# Nanobody variants against a Collybiopsis confluens DUF4219 protein

A helical tryptophan with a glutamate beside it is the landmark of this site on the DUF4219 domain-containing protein from Collybiopsis confluens. The binder was a 124-residue nanobody, numbered sequentially along the chain rather than by an antibody scheme. All structures and binding outcomes here were computed, and none was measured.

Target sequence: MSETMKFAKLSNSNYNDWKSDMQAHLGEHGLWRLVCGKEPMPTKADLVKDWETKAIKAASKIYLAVGQDQKVHIREFLEDPVAMWKKLESVHVSKKPVARFNAYDDLFTISKKEDETLMDLSTRVTEAMAKIKNLRPAKFTVDELDKELEAT

Starting nanobody: QVQLQESGGGLVQAGDSLRLSCAASGRTSSLPNMGWFRQAPGKEREFVAGITSVFDDTHYADFVKGRFTISRDNVKNTVYLQMNSLKPEDTAVYYCAAIRYYRDDFSPEAYRYWGQGTQVTVSS

In silico complex, binder last:
């Protein structure tokens, strides 16, 4: 049914969900390999213009997908989608101590809603636990987290 | 066109300190990756230290072992390398390097712009 995929713009509270949705959106348009760094600017001069067109397209999509309060973080990188993506990651992931506290608080206060099925509740619990897992410090935690980050 | 100019090299004694500077000029409004490489005679160019403008993330080669510190003045587009506890094995030509578009890659092949180099010589 969805002929146009929409998702919430990036805010201070939704980075993990936004990251997944934005990555999927960029992938749908053939831009994710460029944004994640696996399609770097080519060395042959006659290929650079086409690459830069893709880069600007990706940067524009990221810029339009962030809330107004987030634009300050990426304003200096408007034609560099890899830098934009990395900057947003550094802003939202580097606040891990506070975000980890809030993620644990969310999990500890989770309760079943009146109209919610057990499947829906299980999904919310799983998402809350995934949020905590994704906020663990990379330097301190298991090597699998480092490998998972490198695979993306 | 971006131009990189290194300065601050010279001859020093083992155990001394030295500070290298790299000033970027030209179309320099955004150089998200800057770093230092070195090349001793008969050896391949090797990574020393790198810094990104995205979040002041710094990276060091293993041989640095806390002796060197990289820093950046984003207003001046200048990168510094503070080199402490210098050893004769640190003798090399030191090159400043930069990338126009951000990459999480510190190999020499990733860097597009290079300075002419500054000689650092550490005598025993």
């Amino acid at each position: 049914m969805s002929e146009t995929m929409k998702f919430a713009k990036l805010s201070n509270s939704n980075y993990n969900d936004w990251k997944s949705d934005m990555q999927a959106h960029l992938g749908e348009h053939g831009l994710w390999r460029l944004v994640c760094g696996k399609e770097p600017m080519p060395t042959k001069a006659d290929l650079v213009k086409d690459w830069e067109t893709k880069a600007i397209k990706a940067a524009s999509k990221i810029y339009l997908a962030v809330g107004q309060d987030q634009k300050v973080h990426i304003r200096e990188f408007l034609e560099d989608p890899v830098a934009m993506w990395k900057k947003l990651e550094s802003v939202h992931v580097s606040k891990k101590p506070v975000a980890r506290f809030n993620a644990y608080d969310d999990l500890f206060t989770i309760s079943k809603k009146e109209d919610e099925t057990l499947m829906d509740l299980s999904t919310r619990v799983t998402e809350a636990m995934a949020k905590i897992k994704n906020l663990r410090p990379a330097k301190f935690t298991v090597d699998e987290l480092d490998k998972e980050l490198e695979a993306t | 066109q971006v131009q990189l100019q290194e300065s601050g090299g010279g001859l020093v004694q083992a155990g001394d300190s030295l500070r290298l500077s790299c000033a970027a000029s030209g179309r320099t409004s955004s150089l998200p990756n800057m770093g230092w490489f070195r090349q001793a005679p008969g050896k391949e160019r090797e990574f020393v230290a790198g810094i990104t403008s995205v979040f002041d993330d710094t990276h060091y080669a293993d041989f640095v072992k806390g002796r060197f510190t990289i820093s950046r003045d984003n207003v001046k587009n200048t990168v510094y390398l503070q080199m402490n506890s210098l050893k004769p094995e640190d003798t090399a030509v030191y090159y400043c390097a930069a990338i126009r578009y951000y990459r999480d890659d510190f190999s020499p092949e990733a860097y597009r712009y290079w300075g002419q180099g500054t000689q650092v010589t550490v005598s025993s």

The binder's CDR2 began against the target's helix from Ala83 to Ser90, while its CDR3 reached from that helix across to Trp51. Each variant was made from the best design so far and compared with it.

## Variant 1: position 102

Carrying asparagine in place of Tyr102, the nanobody was predicted to be a far weaker binder than the starting design. This CDR3 tyrosine had rested on the target's Val82, Ala83 and Lys86, its backbone hydrogen-bonded to Asp80. No reliable pose emerged, probably because a small polar amide could not cover that surface.

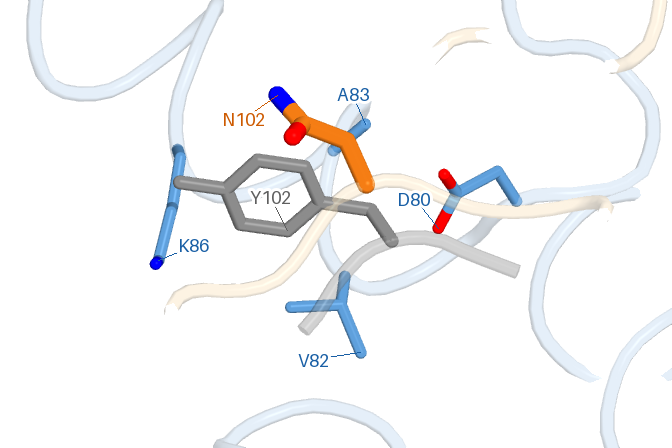
Asparagine in place of Tyr102 near Asp80, Val82, Ala83 and Lys86, with the old side chain gray, the new one orange and target residues blue. Only one of the repeated predictions is pictured each time, with dashes for its possible hydrogen bonds; the text goes by what most predictions agree on, which may be fewer bonds.

## Variant 2: positions 29 and 101

With valine in place of Ser29 and leucine in place of Tyr101, predicted affinity fell sharply. Ser29 in CDR1 had no stable contact, whereas Tyr101 had lain against the target's Met41, Trp51 and Asp80 and hydrogen-bonded to Glu52. The variant could not be placed confidently, and neither replacement could be singled out.

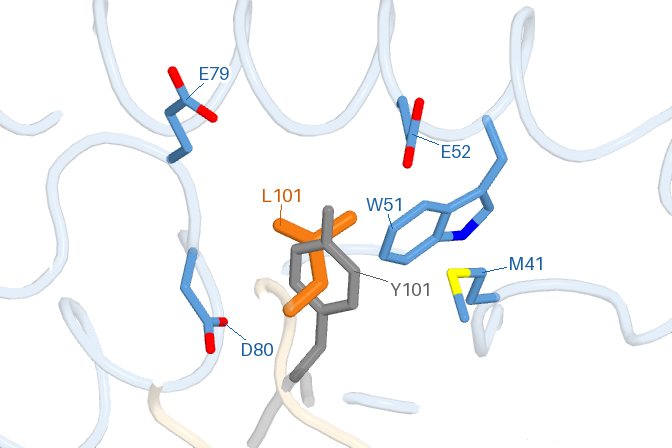
Leucine in place of Tyr101, with the target's Met41, Trp51, Glu52 and Asp80.

## Variant 3: positions 101 and 112

With leucine in place of Tyr101 and asparagine in place of Arg112, the nanobody was expected to bind much more tightly, and it became the best design so far. The pose shifted. Leu101 gave up the tyrosine's hydrogen bond but settled among the target's Leu34, Trp51, Ala55, Asp80 and Val82, mostly nonpolar surroundings suited to leucine. Asn112 lay against the target's Met41, which the arginine had only grazed.

The binder's Arg27 also gained a salt bridge to the target's Glu79, and its Arg100 met Met41 and Trp51. Since the same leucine had fared badly in variant 2, its effect seemed to depend on the accompanying replacement.

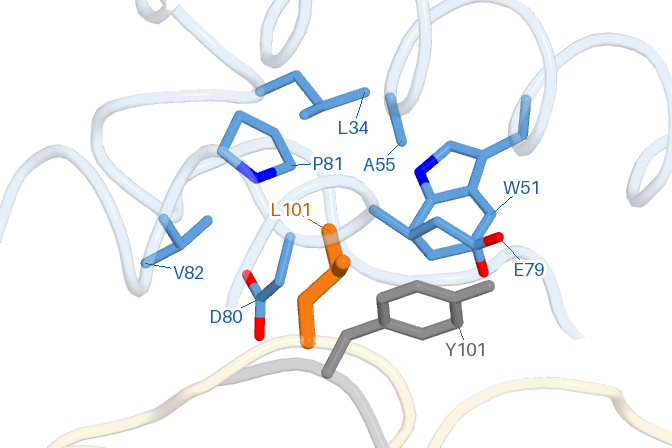
Leucine in place of Tyr101, with the target's Leu34, Trp51, Ala55 and Val82.

## Variant 4: positions 55 and 100

Isoleucine in place of Phe55 and threonine in place of Arg100 gave a large predicted loss, with no dependable pose. Phe55 in CDR2 had touched the target's Ser90. Arg100 had lain along the target's Met41 and Trp51, salt-bridged Glu52 and hydrogen-bonded to the Glu79 backbone. Threonine lacks that reach and charge, though the isoleucine may also have contributed.

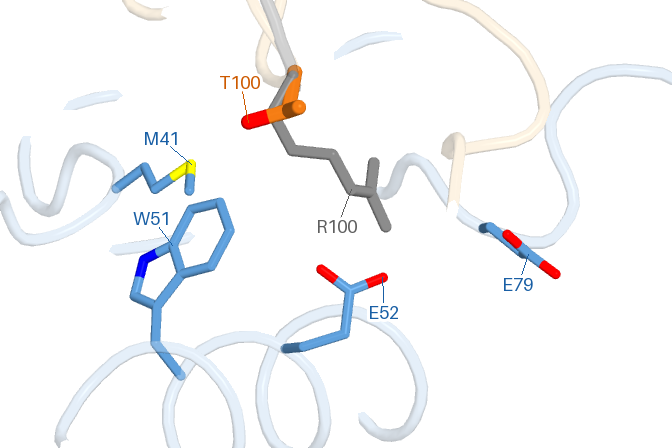
Threonine in place of Arg100, laid onto the earlier pose, with the target's Met41, Trp51, Glu52 and Glu79.

## Variant 5: positions 29 and 54

Introducing valine in place of Ser29 and leucine in place of Val54 increased predicted affinity, and both were carried forward. Leu54 kept the valine's contacts with the target's Phe77 and Ala83 and added Lys87, plausibly through its greater length. Val29 lost a hydrogen bond the serine had by then formed with the target's Glu79. The contacts pointed to the leucine, but it was not tested alone.

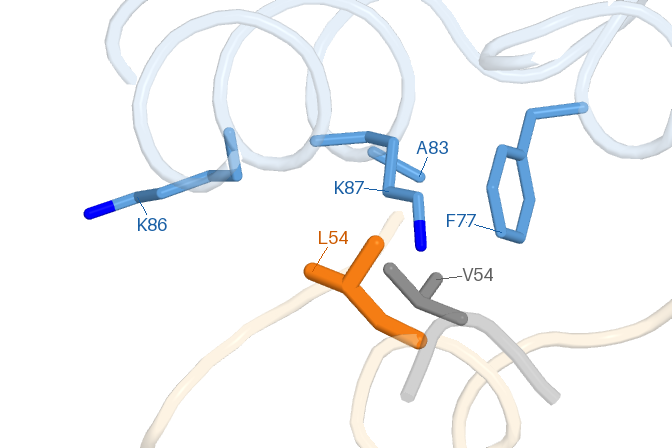
Leucine in place of Val54, with the target's Phe77, Ala83 and Lys87.

## Variant 6: positions 101 and 102

Carrying arginine in place of Leu101 and asparagine in place of Tyr102, the nanobody was modelled as a much weaker binder and had no convincing pose. Arginine brought a charge to the position that had faced the target's Leu34, Trp51 and Val82. The asparagine had already been damaging alone, so the arginine's share was unclear.

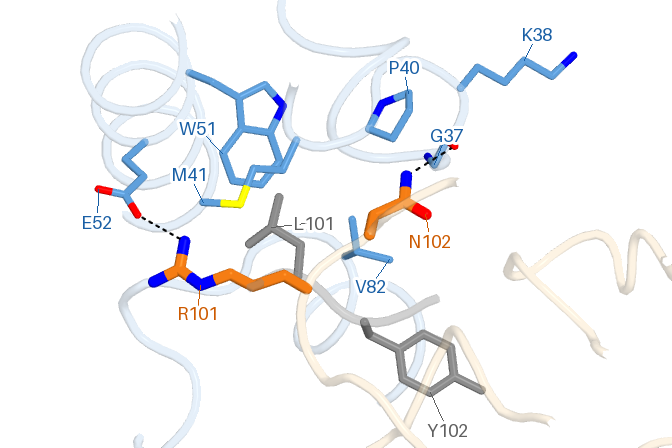
Arginine in place of Leu101 and asparagine in place of Tyr102, with the target's Met41, Trp51, Glu52 and Val82.

## Variant 7: positions 53 and 54

As a result of tyrosine in place of Ser53 and lysine in place of Leu54, computed affinity decreased. Ser53 had only brushed the target's Phe77, whereas Tyr53 packed against it and hydrogen-bonded to Glu76. Lys54 salt-bridged the target's Glu76 and kept Phe77, but left Ala83 and Lys87. The binder's Phe55 moved from the target's Ser90 to Phe77, Lys86 and Lys87. Exposed polar bonds may have been poor compensation for leucine's packing.

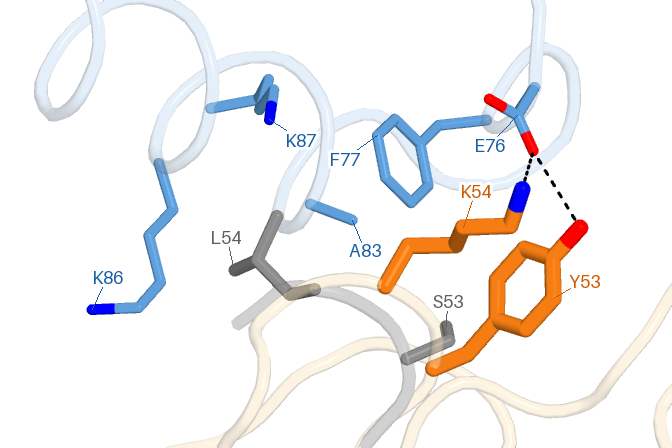
Tyrosine in place of Ser53 and lysine in place of Leu54, with the target's Glu76, Phe77, Ala83 and Lys87.

## Variant 8: position 104

With glutamate in place of Asp104, the nanobody was expected to bind about as before, and the aspartate stayed. Neither acid made lasting contact with the target, consistent with the extra length mattering little at this CDR3 position.

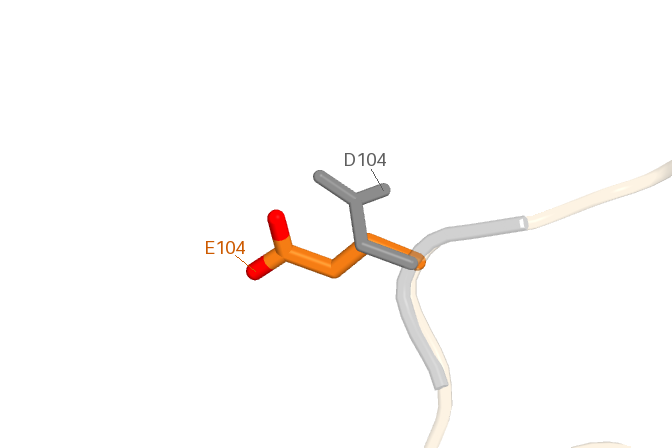
Glutamate in place of Asp104, with no target residue near enough to draw.

## Variant 9: positions 27 and 113

Leucine in place of Arg27 and proline in place of Tyr113 brought a heavy predicted loss and left the pose uncertain. Leucine could not reproduce the arginine's salt bridge to the target's Glu52. Proline removed an aromatic ring from the target's Met41 and may have distorted the end of CDR3. Either could have been responsible.

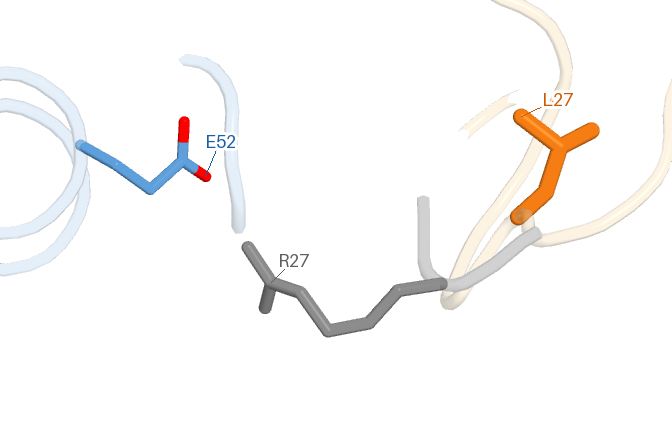
Leucine in place of Arg27, laid onto the earlier pose, with the target's Glu52.

## Variant 10: position 101

Introducing proline in place of Leu101 greatly decreased predicted affinity, and no trustworthy pose remained. Proline probably could not reach as far among the target's Leu34, Trp51 and Val82. Its constrained backbone may also have disturbed the binder's flanking Arg100 and Tyr102.

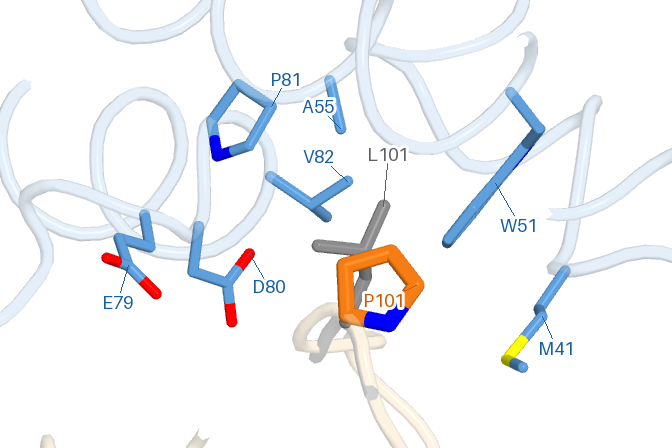
Proline in place of Leu101, laid onto the earlier pose, with the target's Trp51, Ala55, Asp80 and Val82.

## Variant 11: positions 32 and 103

Carrying aspartate in place of Pro32 and isoleucine in place of Arg103, the nanobody was predicted to be a far weaker binder, without a settled pose. Pro32 had just skimmed the target's Asp80, and Arg103 the target's Pro40. Such light contacts explained little, although both replacements made the binder more negative opposite an acidic site.

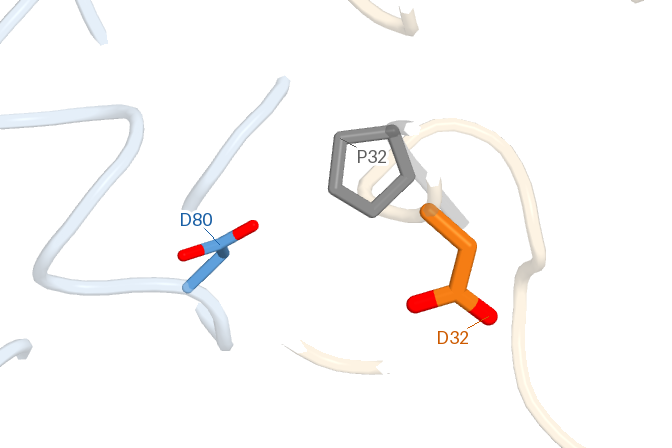
Aspartate in place of Pro32, laid onto the earlier pose, with the target's Asp80.

## Variant 12: positions 55 and 100

With valine in place of Phe55 and asparagine in place of Arg100, modelled affinity dropped steeply and the binder could not be placed reliably. Short, neutral asparagine seemed ill-equipped to span the target's Trp51, Glu52 and Glu79 as arginine had. As in variant 4, however, the ring touching the target's Ser90 was removed too.

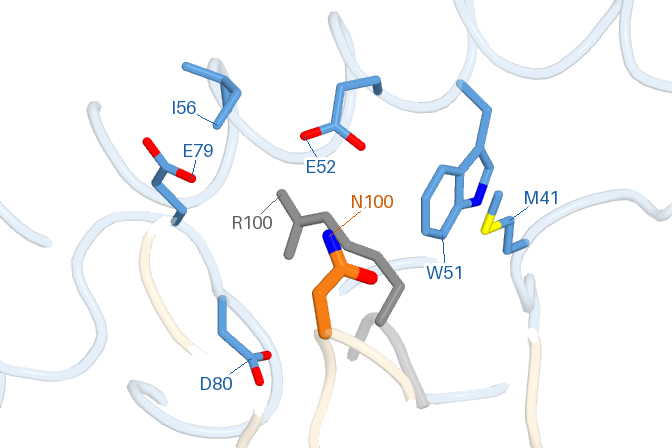
Asparagine in place of Arg100, laid onto the earlier pose, with the target's Met41, Trp51, Glu52 and Glu79.

## Variant 13: positions 53 and 112

With isoleucine in place of Ser53 and tyrosine in place of Asn112, the nanobody was expected to bind far less tightly. Ile53 made fuller contact with the target's Phe77. Tyr112 kept the contact with the target's Met41, but the binder's Tyr113 lost it, perhaps through crowding. These modest changes did not explain so large a drop.

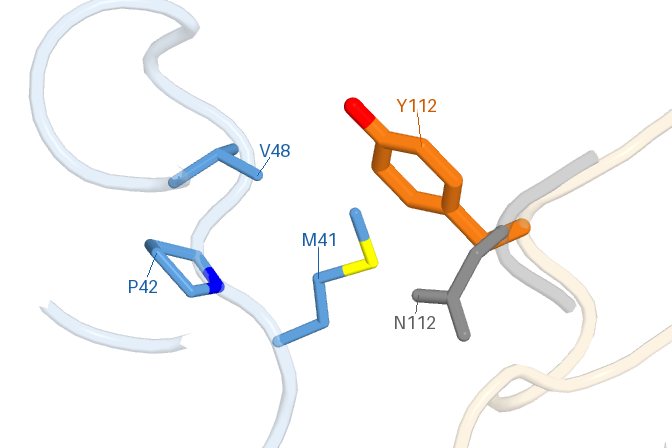
Tyrosine in place of Asn112, with the target's Met41, Pro42 and Val48.

## Variant 14: positions 28 and 102

Arginine in place of Thr28 and leucine in place of Tyr102 produced a large predicted loss, with no credible pose. Thr28 had made no consistent contact, so suspicion fell on the missing ring over the target's Val82, Ala83 and Lys86. Nonpolar character alone may not have sufficed there, though the leucine was not isolated.

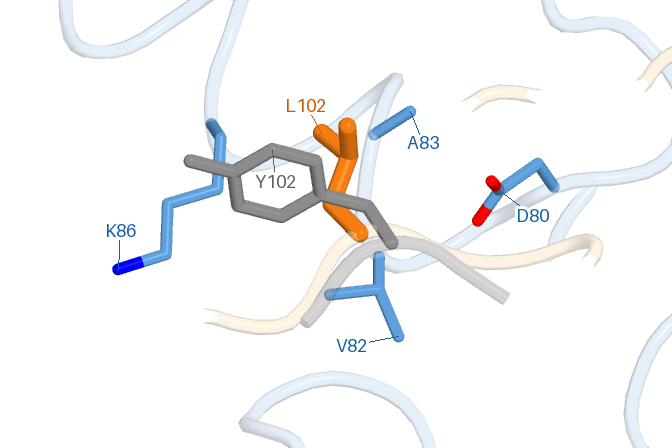
Leucine in place of Tyr102, laid onto the earlier pose, with the target's Asp80, Val82, Ala83 and Lys86.

## Variant 15: positions 54 and 102

Introducing threonine in place of Leu54 and tryptophan in place of Tyr102 lowered predicted affinity greatly. Trp102 preserved all the tyrosine's contacts, and the binder's Leu101 added the target's Pro81. The smaller, more polar Thr54 kept the target's Phe77 and Lys87 but lost Ala83. The contacts did not account for the size of the decline.

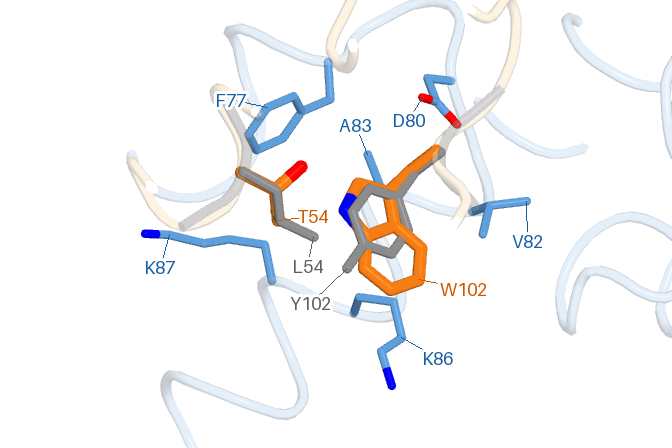
Threonine in place of Leu54 and tryptophan in place of Tyr102, with the target's Phe77, Val82, Ala83 and Lys86.

## Variant 16: position 32

Carrying glycine in place of Pro32, the nanobody was predicted to be a stronger binder, and it became the best design so far. Like proline, glycine hardly touched the target's Asp80, so the gains lay elsewhere in CDR1. The binder's Ser30 now met the target's Phe77 and formed a backbone-to-backbone hydrogen bond with Leu78, while its Arg27 packed against Glu52. Glycine's flexibility probably let the loop settle closer.

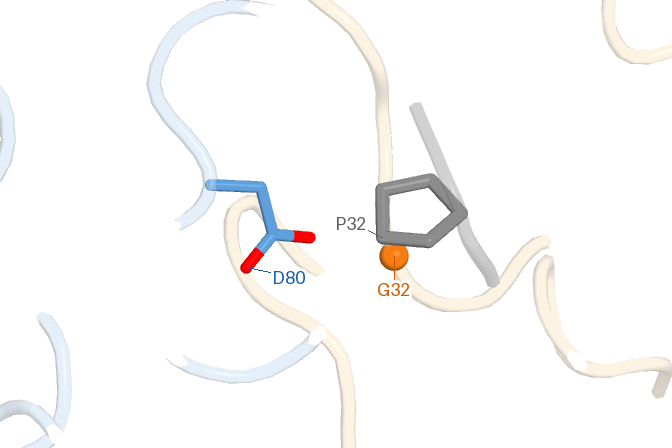
Glycine in place of Pro32, with the target's Asp80.

## Variant 17: positions 30 and 101

As a result of arginine in place of Ser30 and tyrosine in place of Leu101, computed affinity fell a long way. Arg30 salt-bridged the target's Glu76 and kept Phe77, but lost the serine's hydrogen bonds to the Leu78 backbone. Tyr101 regained the target's Met41 and its hydrogen bond to Glu52, while leaving Leu34 and Val82.

The binder's Arg103 reached the target's Pro40, but its Arg27 lost Glu52 and its Val29 lost a contact with Glu79. Together, the bulkier side chains appeared to unseat CDR1.

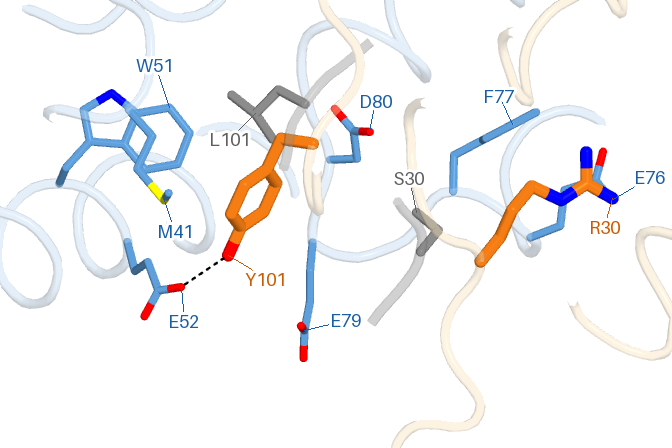
Arginine in place of Ser30 and tyrosine in place of Leu101, with the target's Trp51, Glu52, Glu76 and Phe77.

## The final design

Variant 16 was the best overall, with a confidently modelled interface and far stronger predicted binding than the start. It carried Val29, Gly32, Leu54, Leu101 and Asn112.

Final nanobody: QVQLQESGGGLVQAGDSLRLSCAASGRTVSLGNMGWFRQAPGKEREFVAGITSLFDDTHYADFVKGRFTISRDNVKNTVYLQMNSLKPEDTAVYYCAAIRLYRDDFSPEAYNYWGQGTQVTVSS

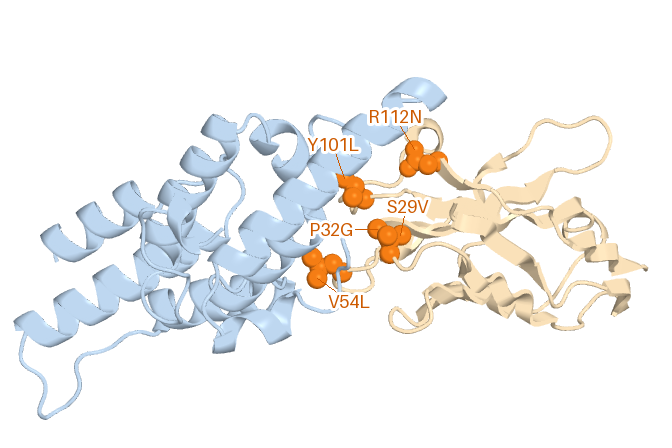
The final complex, with the target pale blue, the binder pale orange and side chains that differ from the start as orange spheres.

## What this target wants from a binder

The predictions favored an interface centered on three consecutive CDR3 residues. Arg100 supplied a long, positive side chain for the target's Trp51, Glu52 and Glu79. Leu101, alongside Asn112, suited the nonpolar patch formed by the target's Leu34, Trp51 and Val82. Tyr102 covered the target's Val82, Ala83 and Lys86.

In CDR1, they favored Arg27 against the same glutamates, a small Ser30 at the target's Leu78 backbone, and a flexible Gly32. In CDR2, they favored nonpolar Leu54 between the target's Phe77 and Lys87, with Phe55 by Ser90. The binder's Asn112 and Tyr113 shared the target's Met41.

The clearest things to avoid were asparagine at binder position 102 and proline at 101, each tested alone. On the less certain evidence of paired replacements, the predictions also disfavored removing Arg27 or Arg100, adding bulk at 53 or 112, and trading packing or backbone hydrogen bonds for salt bridges to the target's Glu76.